Q: What is the target, and which design do we start from?

A: The target is a restriction endonuclease from Bacillota, possibly just one domain of it, and the binder is a nanobody. All structures and outcomes here come from computation, with effects judged by interface scores rather than by experiment.

Target: MQEEADAEFNHNDFIQQAKSMVEDAIGHLDPWEMQDLVAGILRAMGYQVRVSPKGPDGGVDILAHKDAFGFEKPVVKVQVKHRKDTSSAPEIQQLLGASPMGGSCIFVATGGFKSTAVKVAQQNDVKLIDLPGLADLLTDWYESLPNETKALIPMKKVYVPFK

Starting nanobody: QVQLVESGGGSVQAGGSLRLSCAASGVTSDLYLMGWFRQAPGKQREFVAAIRLRRGTLYYADSVKGRFTITRDNAKNTMYLQMDSLKPEDTAVYYCNASRDFFIPSTDDYWGQGTQVTVSS

Modelled complex:
């Protein structure tokens, strides 16, 4: 993850520390816990989710579809890479080509993406989530998570006096 | 309705600098990303730079790293792109973008009308 925060103001140090702690907690999950976290978030969003049993280089990690009315819905293929290295254009293309063909693609990479991967994703309408994006997603959906998903990253909201 | 208005485009000699601004109005608290894309004639629109509004995370295309700097004034809902060491290859229409999605690149975007940047050798 290559990222530079706006470093010019220290008055937000406490808030930035809290945000960094959420990212660190996500980063400490093992690869299977990471898949379970992503699956739990998708379930909180209303998806029907199947997590693939797999070795390190298996196929698509998660298949999701929104089946609120029992009708056919586009399949969402989700790949999760939990490592420090950036994800590459060939990895994006591998997801595009994975079975089932068609549907939407989401690639979650806590190490972030090379610029060439971002370009390929843009050209092919592949949705990319890096660690900061995953932290925002987790925070927004946290109260709706299943309890076993919350247990992966226990968190509380607190009030902090303003001013 | 989010509206984005770019300014600061123009013509400059290679090696020169420009500063683009994007003023956002109608902004809601559910925006996650703002950024810049550019499109040269006959080419697809390409990502240039972005900032995550909540976390401050910065993203740059490799072709602009070290030369371009994105910043944001949260109080004014205005984003800036400082473009230094400009090259003829940077010639394009630059578009401001804002998104309610978590994704990179953004998929449900608000777009400005674009501002022309021309870099002559």
């Amino acid at each position: 993850m290559q990222e530079e925060a706006d470093a010019e103001f220290n008055h937000n140090d406490f808030i930035q520390q809290a945000k960094s702690m959420v990212e660190d907690a996500i980063g400490h999950l093992d690869p299977w816990e990471m898949q379970d976290l992503v699956a739990g978030i998708l379930r909180a969003m209303g998806y029907q989710v199947r997590v693939s049993p797999k070795g390190p280089d298996g196929g698509v990690d998660i298949l999701a579809h929104k089946d609120a009315f029992g009708f056919e819905k586009p399949v969402v293929k989700v790949q999760v890479k939990h490592r420090k290295d950036t994800s590459s254009a060939p990895e994006i293309q591998q997801l595009l080509g994975a079975s089932p063909m068609g549907g939407s693609c989401i690639f979650v990479a806590t190490g972030g993406f090379k610029s060439t991967a971002v370009k390929v994703a843009q050209q092919n309408d592949v949705k990319l989530i890096d660690l900061p994006g995953l932290a925002d997603l987790l925070t927004d959906w946290y109260e709706s998570l299943p309890n076993e998903t919350k247990a992966l990253i226990p968190m509380k909201k607190v009030y902090v006096p303003f001013k | 309705q989010v509206q984005l208005v770019e300014s600061g485009g123009g013509s400059v000699q290679a090696g020169g600098s420009l500063r683009l601004s994007c003023a956002a109005s109608g902004v809601t608290s559910d925006l996650y990303l703002m950024g810049w894309f550019r499109q040269a004639p006959g080419k697809q629109r390409e990502f240039v730079a972005a900032i995550r509004l909540r976390r401050g995370t910065l993203y740059y295309a490799d072709s602009v790293k070290g030369r371009f700097t994105i910043t944001r004034d949260n109080a004014k809902n205005t984003m800036y792109l400082q473009m230094d060491s400009l090259k003829p290859e940077d010639t394009a229409v630059y578009y401001c973008n804002a998104s309610r999605d978590f994704f990179i690149p953004s998929t449900d975007d608000y777009w400005g009308q674009g501002t022309q940047v021309t870099v002559s050798s």

Q: How does the nanobody sit?

A: Numbering sequentially rather than by an antibody scheme, its CDR2 arginines R52, R54 and R55 form salt bridges with the target's E23, D130, D136 and D140. In CDR3, F102 rests against a helix, while F103 and I104 lie along the target strand K127 to I129. Y32 of CDR1 hydrogen-bonds to target D140, and the framework reaches target S115 and Q122. Edited residues are always the nanobody's, and the partners named for them are the target's.

Q: What do R54E, L58D and Y59V do in CDR2?

A: R54 pairs with D140 and hydrogen-bonds to K19, Y59 hydrogen-bonds to D130, and L58 has no stable partner. The variant is far inferior by the score, with no reliable pose. Adding two acids near an acidic surface probably causes repulsion, and valine cannot replace the tyrosine's hydrogen bond.

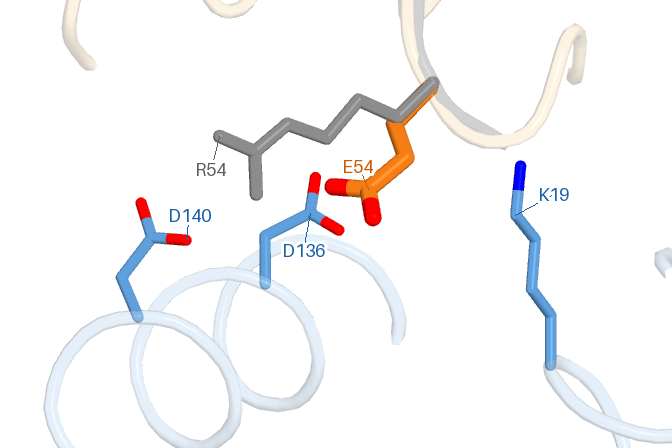
R54E overlaid on the earlier pose near K19, D136 and D140, with the old side chain gray, the new one orange and target residues blue. Throughout, dashed lines are the polar contacts of just the one model drawn; the description keeps to bonds found in a majority of the models.

Q: And G56S, Y59V and F102I?

A: G56 makes no lasting contact, Y59 holds D130, and F102 lies against D136, L137 and D140. Predicted binding is much weaker, and the placement is uncertain. Losing two contacting rings is a plausible cause.

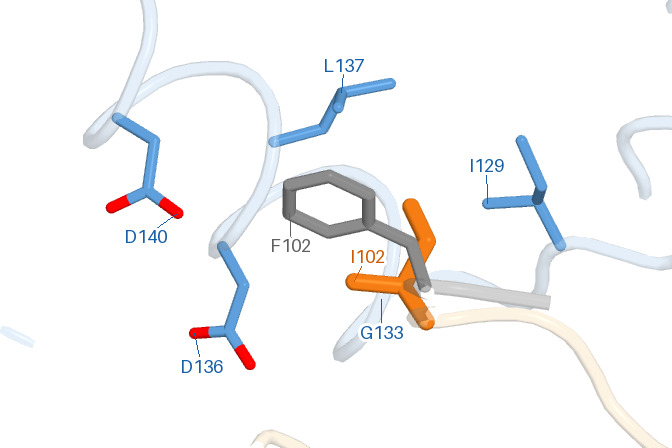
F102I beside target D136, L137 and D140.

Q: What about R52Y with L58Y?

A: R52 forms a salt bridge with D130 and leans on P132, whereas L58 has no regular partner. This pair is far inferior by the score. No dependable pose emerges, perhaps because tyrosine lacks the charge that suits D130.

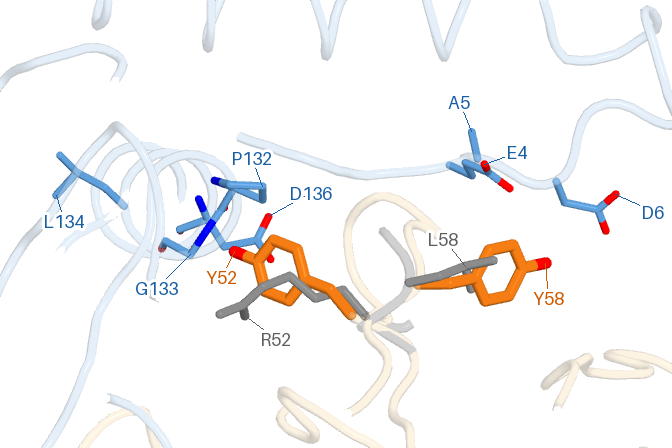
R52Y and L58Y overlaid on the earlier pose near target P132, G133 and D136.

Q: How do F103L and P105T fare in CDR3?

A: F103 covers K127 and I129, and P105 touches Q122. The variant is predicted to bind much more weakly and has no clear placement. Leucine may cover the strand less well than a flat ring, and removing proline may loosen the loop.

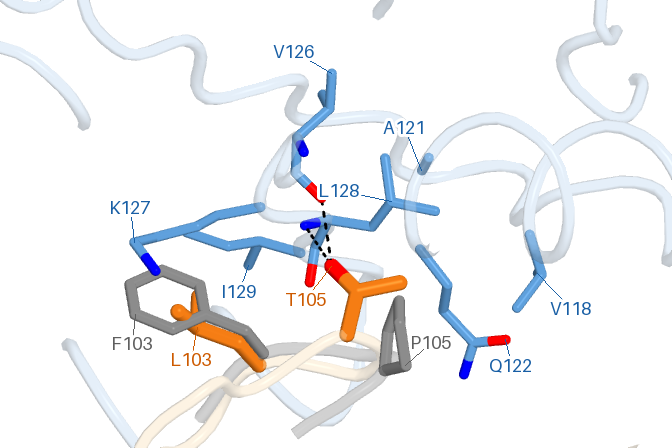
F103L and P105T with target Q122, K127 and I129.

Q: Suppose the edits are R52T and Y59R?

A: Both original residues engage D130. By the score, the result is far inferior, with no trustworthy pose. An arginine at 59 apparently cannot make up for losing both original partners of that aspartate.

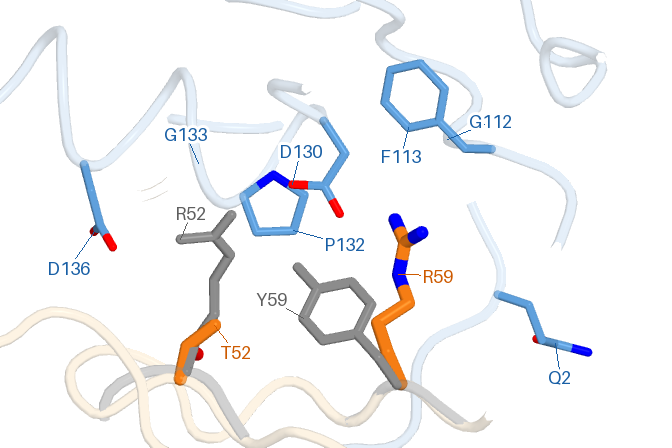
R52T and Y59R overlaid on the earlier pose near target D130 and P132.

Q: What happens with P105F and T107N?

A: P105 rests on Q122, and T107 only grazes K127. The variant is predicted to bind more tightly and becomes the working design. F105 lies against V118 and Q122, with a backbone hydrogen bond to Q122, and nanobody I104 gains packing against target F113 and L128. N107 has no stable partner, so the ring covering more of the helix is the likelier reason, though neither edit is tried alone.

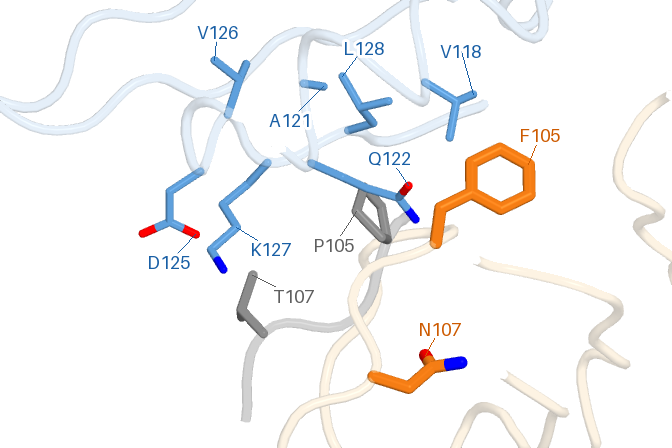
P105F and T107N near target V118, Q122 and K127.

Q: Building on that, what do T57I, F102L and F103H give?

A: T57 touches P132, F102 meets D136, L137 and D140, and F103 spans K127 to I129. They give a far inferior design by the score, without a convincing pose. Smaller or more polar replacements for the phenylalanines may cover L137 and I129 poorly.

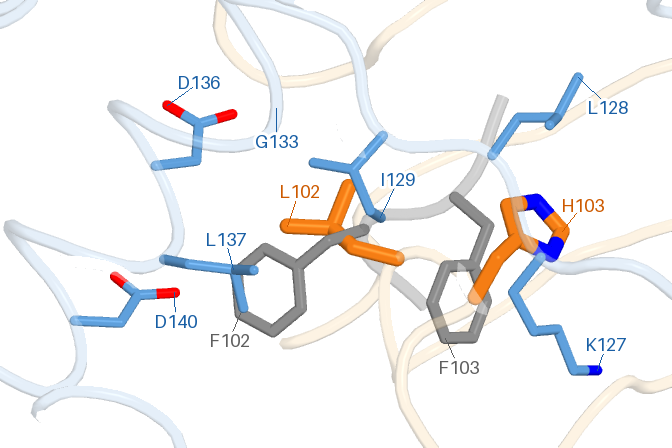
F102L and F103H beside target K127, I129, L137 and D140.

Q: And R55S with F105T?

A: R55 bridges E23 and D136 and contacts K19, P132 and A135, while F105 covers V118 and Q122. Much weaker binding is predicted. S55 merely brushes Q16, K19 and P132, and nanobody R54 loses its hydrogen bond to K19. T105 keeps Q122 and hydrogen-bonds to the V126 backbone, but no longer covers V118. The lost salt bridges and packing probably outweigh that new bond.

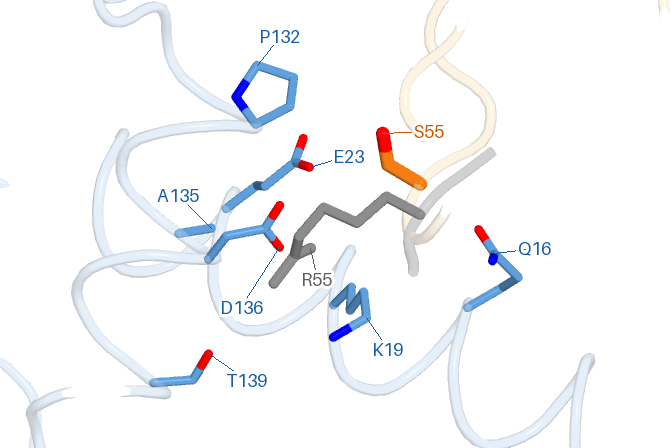
R55S among target K19, E23, P132 and D136.

Q: How about R52W and F102L?

A: R52 pairs with D130, and F102 sits on the helix around L137. The score marks this variant as far inferior, and its pose is unresolved. Tryptophan brings bulk without charge, and leucine offers less surface, so either edit could be responsible.

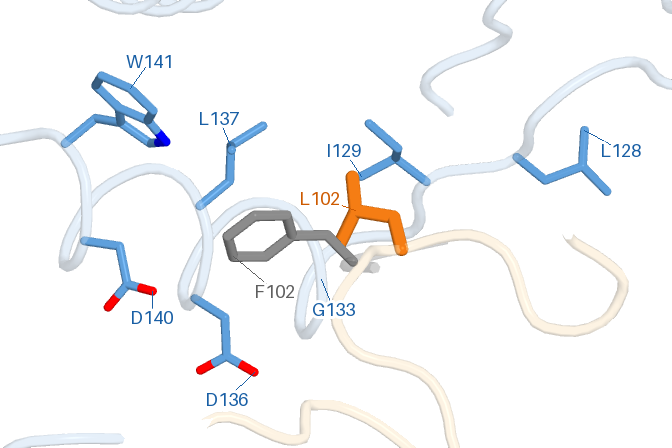
F102L overlaid on the earlier pose near target D136, L137 and D140.

Q: What comes of F102Q, I104V and F105I?

A: F102 contacts D136, L137 and D140, and F105 contacts V118 and Q122. I104 touches F113, L128 and D130, pairing backbones with L128. The variant is predicted to bind more weakly. Q102 touches G133 and L137 and hydrogen-bonds to D140, V104 keeps the same partners, and I105 loses the backbone bond to Q122. Nanobody N107 gains a hydrogen bond to D125, but the new polar contacts seem not to compensate for three smaller side chains.

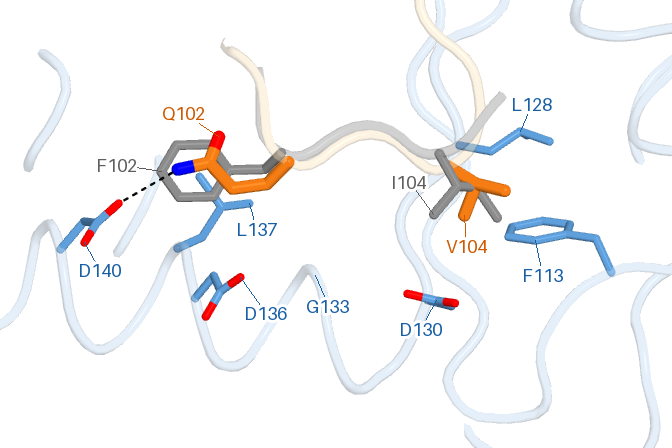
F102Q and I104V with target F113, L128, L137 and D140.

Q: What about Y59F, F105P and S106D?

A: Y59 hydrogen-bonds to D130, F105 lies on V118 and Q122, and S106 just skims K127. This round is far inferior by the score and yields no reliable pose. The starting design holds its pose with P105, so the missing hydroxyl or the added acid probably contributes.

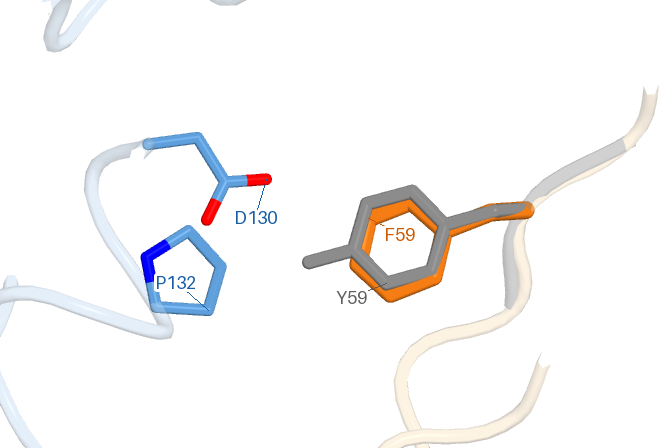
Y59F overlaid on the earlier pose beside target D130 and P132.

Q: And Y59T with F103K?

A: Y59 engages D130, and F103 lies along K127 to I129. The prediction is for much weaker binding, with the placement in doubt. Threonine is probably too short to reach D130, and lysine would put a positive charge beside K127 and the nonpolar I129.

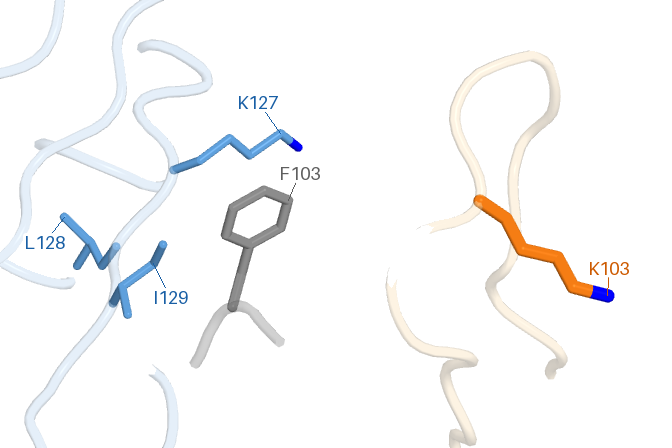
F103K overlaid on the earlier pose along target K127, L128 and I129.

Q: What do F102W, I104F and F105Y do?

A: F102 rests on D136, L137 and D140, I104 on F113, L128 and D130, and F105 on V118 and Q122. Superior by the score, this variant becomes the working design. W102 keeps those partners, reaches W141 and hydrogen-bonds to D140. F104 preserves the packing and backbone pairing, while Y105 touches only Q122.

In the nanobody framework, F37, Q44 and F47 now meet target Q122, Q123 and V118 respectively, though D62 loses a hydrogen bond to S115. Broader coverage probably helps, but no single edit can take the credit.

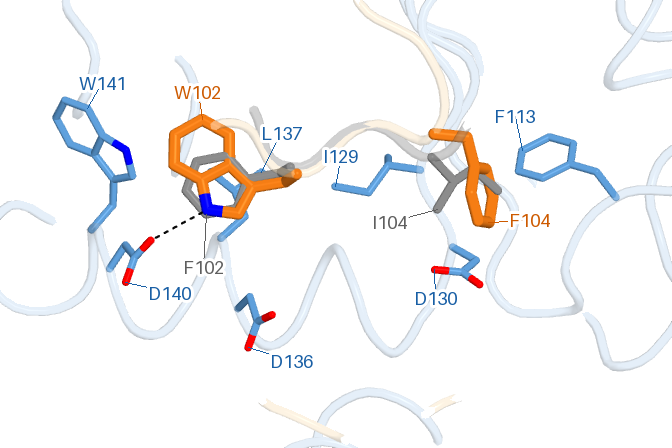
F102W and I104F with target F113, D130, L137, D140 and W141.

Q: From there, how do R52I, R54D and W102S fare?

A: R52 and R54 pair with D130 and D140, and W102 covers the helix from D136 to W141. The variant is predicted to bind far more weakly, and no firm pose appears. Removing two positive charges, adding an acid and dropping a large ring could each hurt.

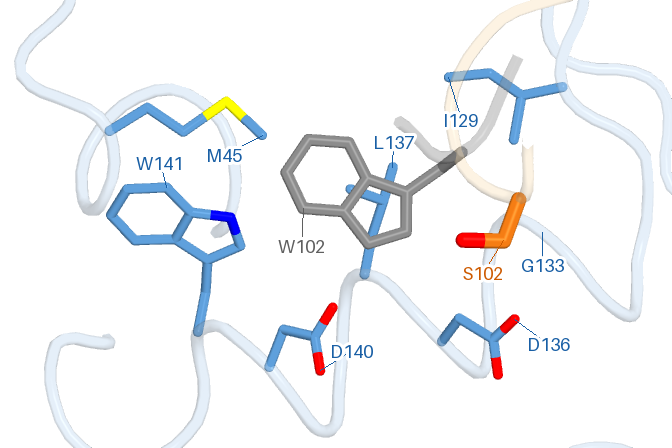
W102S near target L137, D140 and W141.

Q: And R54P with Y105N?

A: R54 bridges to D140 and hydrogen-bonds through its backbone to K19, while Y105 leans on Q122. The outcome is far inferior by the score, with no credible placement. Proline removes the charge and may distort CDR2, and asparagine offers little packing surface.

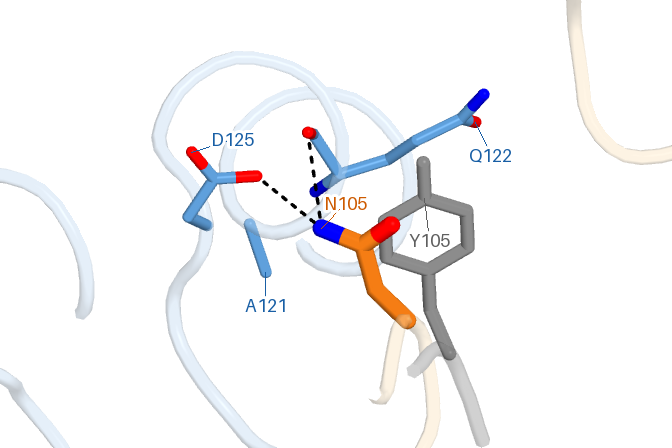
Y105N beside target A121, Q122 and D125.

Q: What about R52Y and R55F?

A: Between them, these arginines form salt bridges with D130, E23 and D136. Modelled binding is much weaker, and the pose is undetermined. Neutral rings seem to be poor substitutes against this acidic patch.

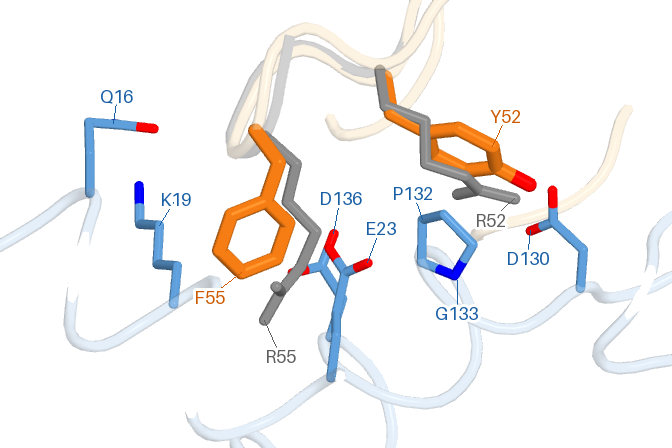
R52Y and R55F overlaid on the earlier pose near target E23, D130 and D136.

Q: What happens with R55Y, Y105L and N107L?

A: R55 bridges E23 and D136, Y105 touches Q122, and N107 now hydrogen-bonds to D125. The variant is inferior by the score. Y55 instead touches A18 and K19 and hydrogen-bonds to Q16 and T139, while nanobody R52 and R54 gain salt bridges to D136. L105 meets V118 and makes a backbone bond to Q122, and L107 rests on Q122. Losing the E23 bridge and the packing of framework F37, Q44 and F47 probably outweighs these gains.

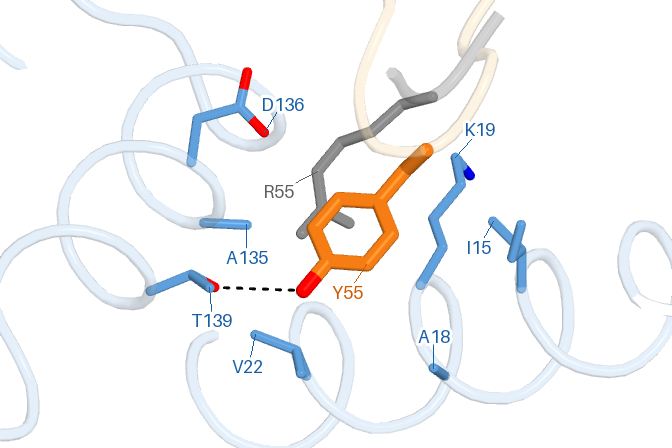
R55Y near target A18, K19, D136 and T139.

Q: Which design is best overall?

A: The working design carrying F102W, I104F, P105Y and T107N relative to the start. It is predicted to bind far more tightly than the starting nanobody, with moderate confidence in the modelled interface.

Final nanobody: QVQLVESGGGSVQAGGSLRLSCAASGVTSDLYLMGWFRQAPGKQREFVAAIRLRRGTLYYADSVKGRFTITRDNAKNTMYLQMDSLKPEDTAVYYCNASRDWFFYSNDDYWGQGTQVTVSS

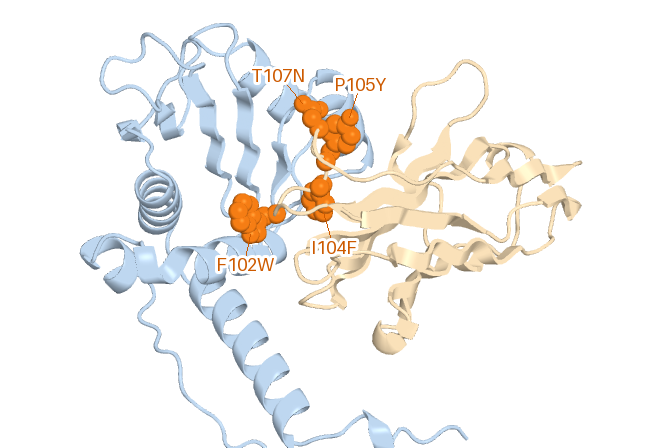
The final complex, with the target pale blue, the nanobody pale orange and side chains that differ from the start as orange spheres.

Q: So what does this target want from a binder?

A: The predictions favor arginines at nanobody positions 52, 54 and 55 facing target E23, D130, D136 and D140, with Y59 hydrogen-bonding to D130. In CDR3 they favor aromatic rings: tryptophan at 102 against target L137 and W141, phenylalanines at 103 and 104 along the K127 to I129 strand, and phenylalanine or tyrosine at 105 beside Q122. The backbone at 104 pairs with target L128 in every working design.

Since edits always come in groups, each position's share remains an inference. Still, the predictions argue against neutralizing or reversing the CDR2 charges, replacing Y59, or trading the CDR3 rings for smaller or more polar side chains.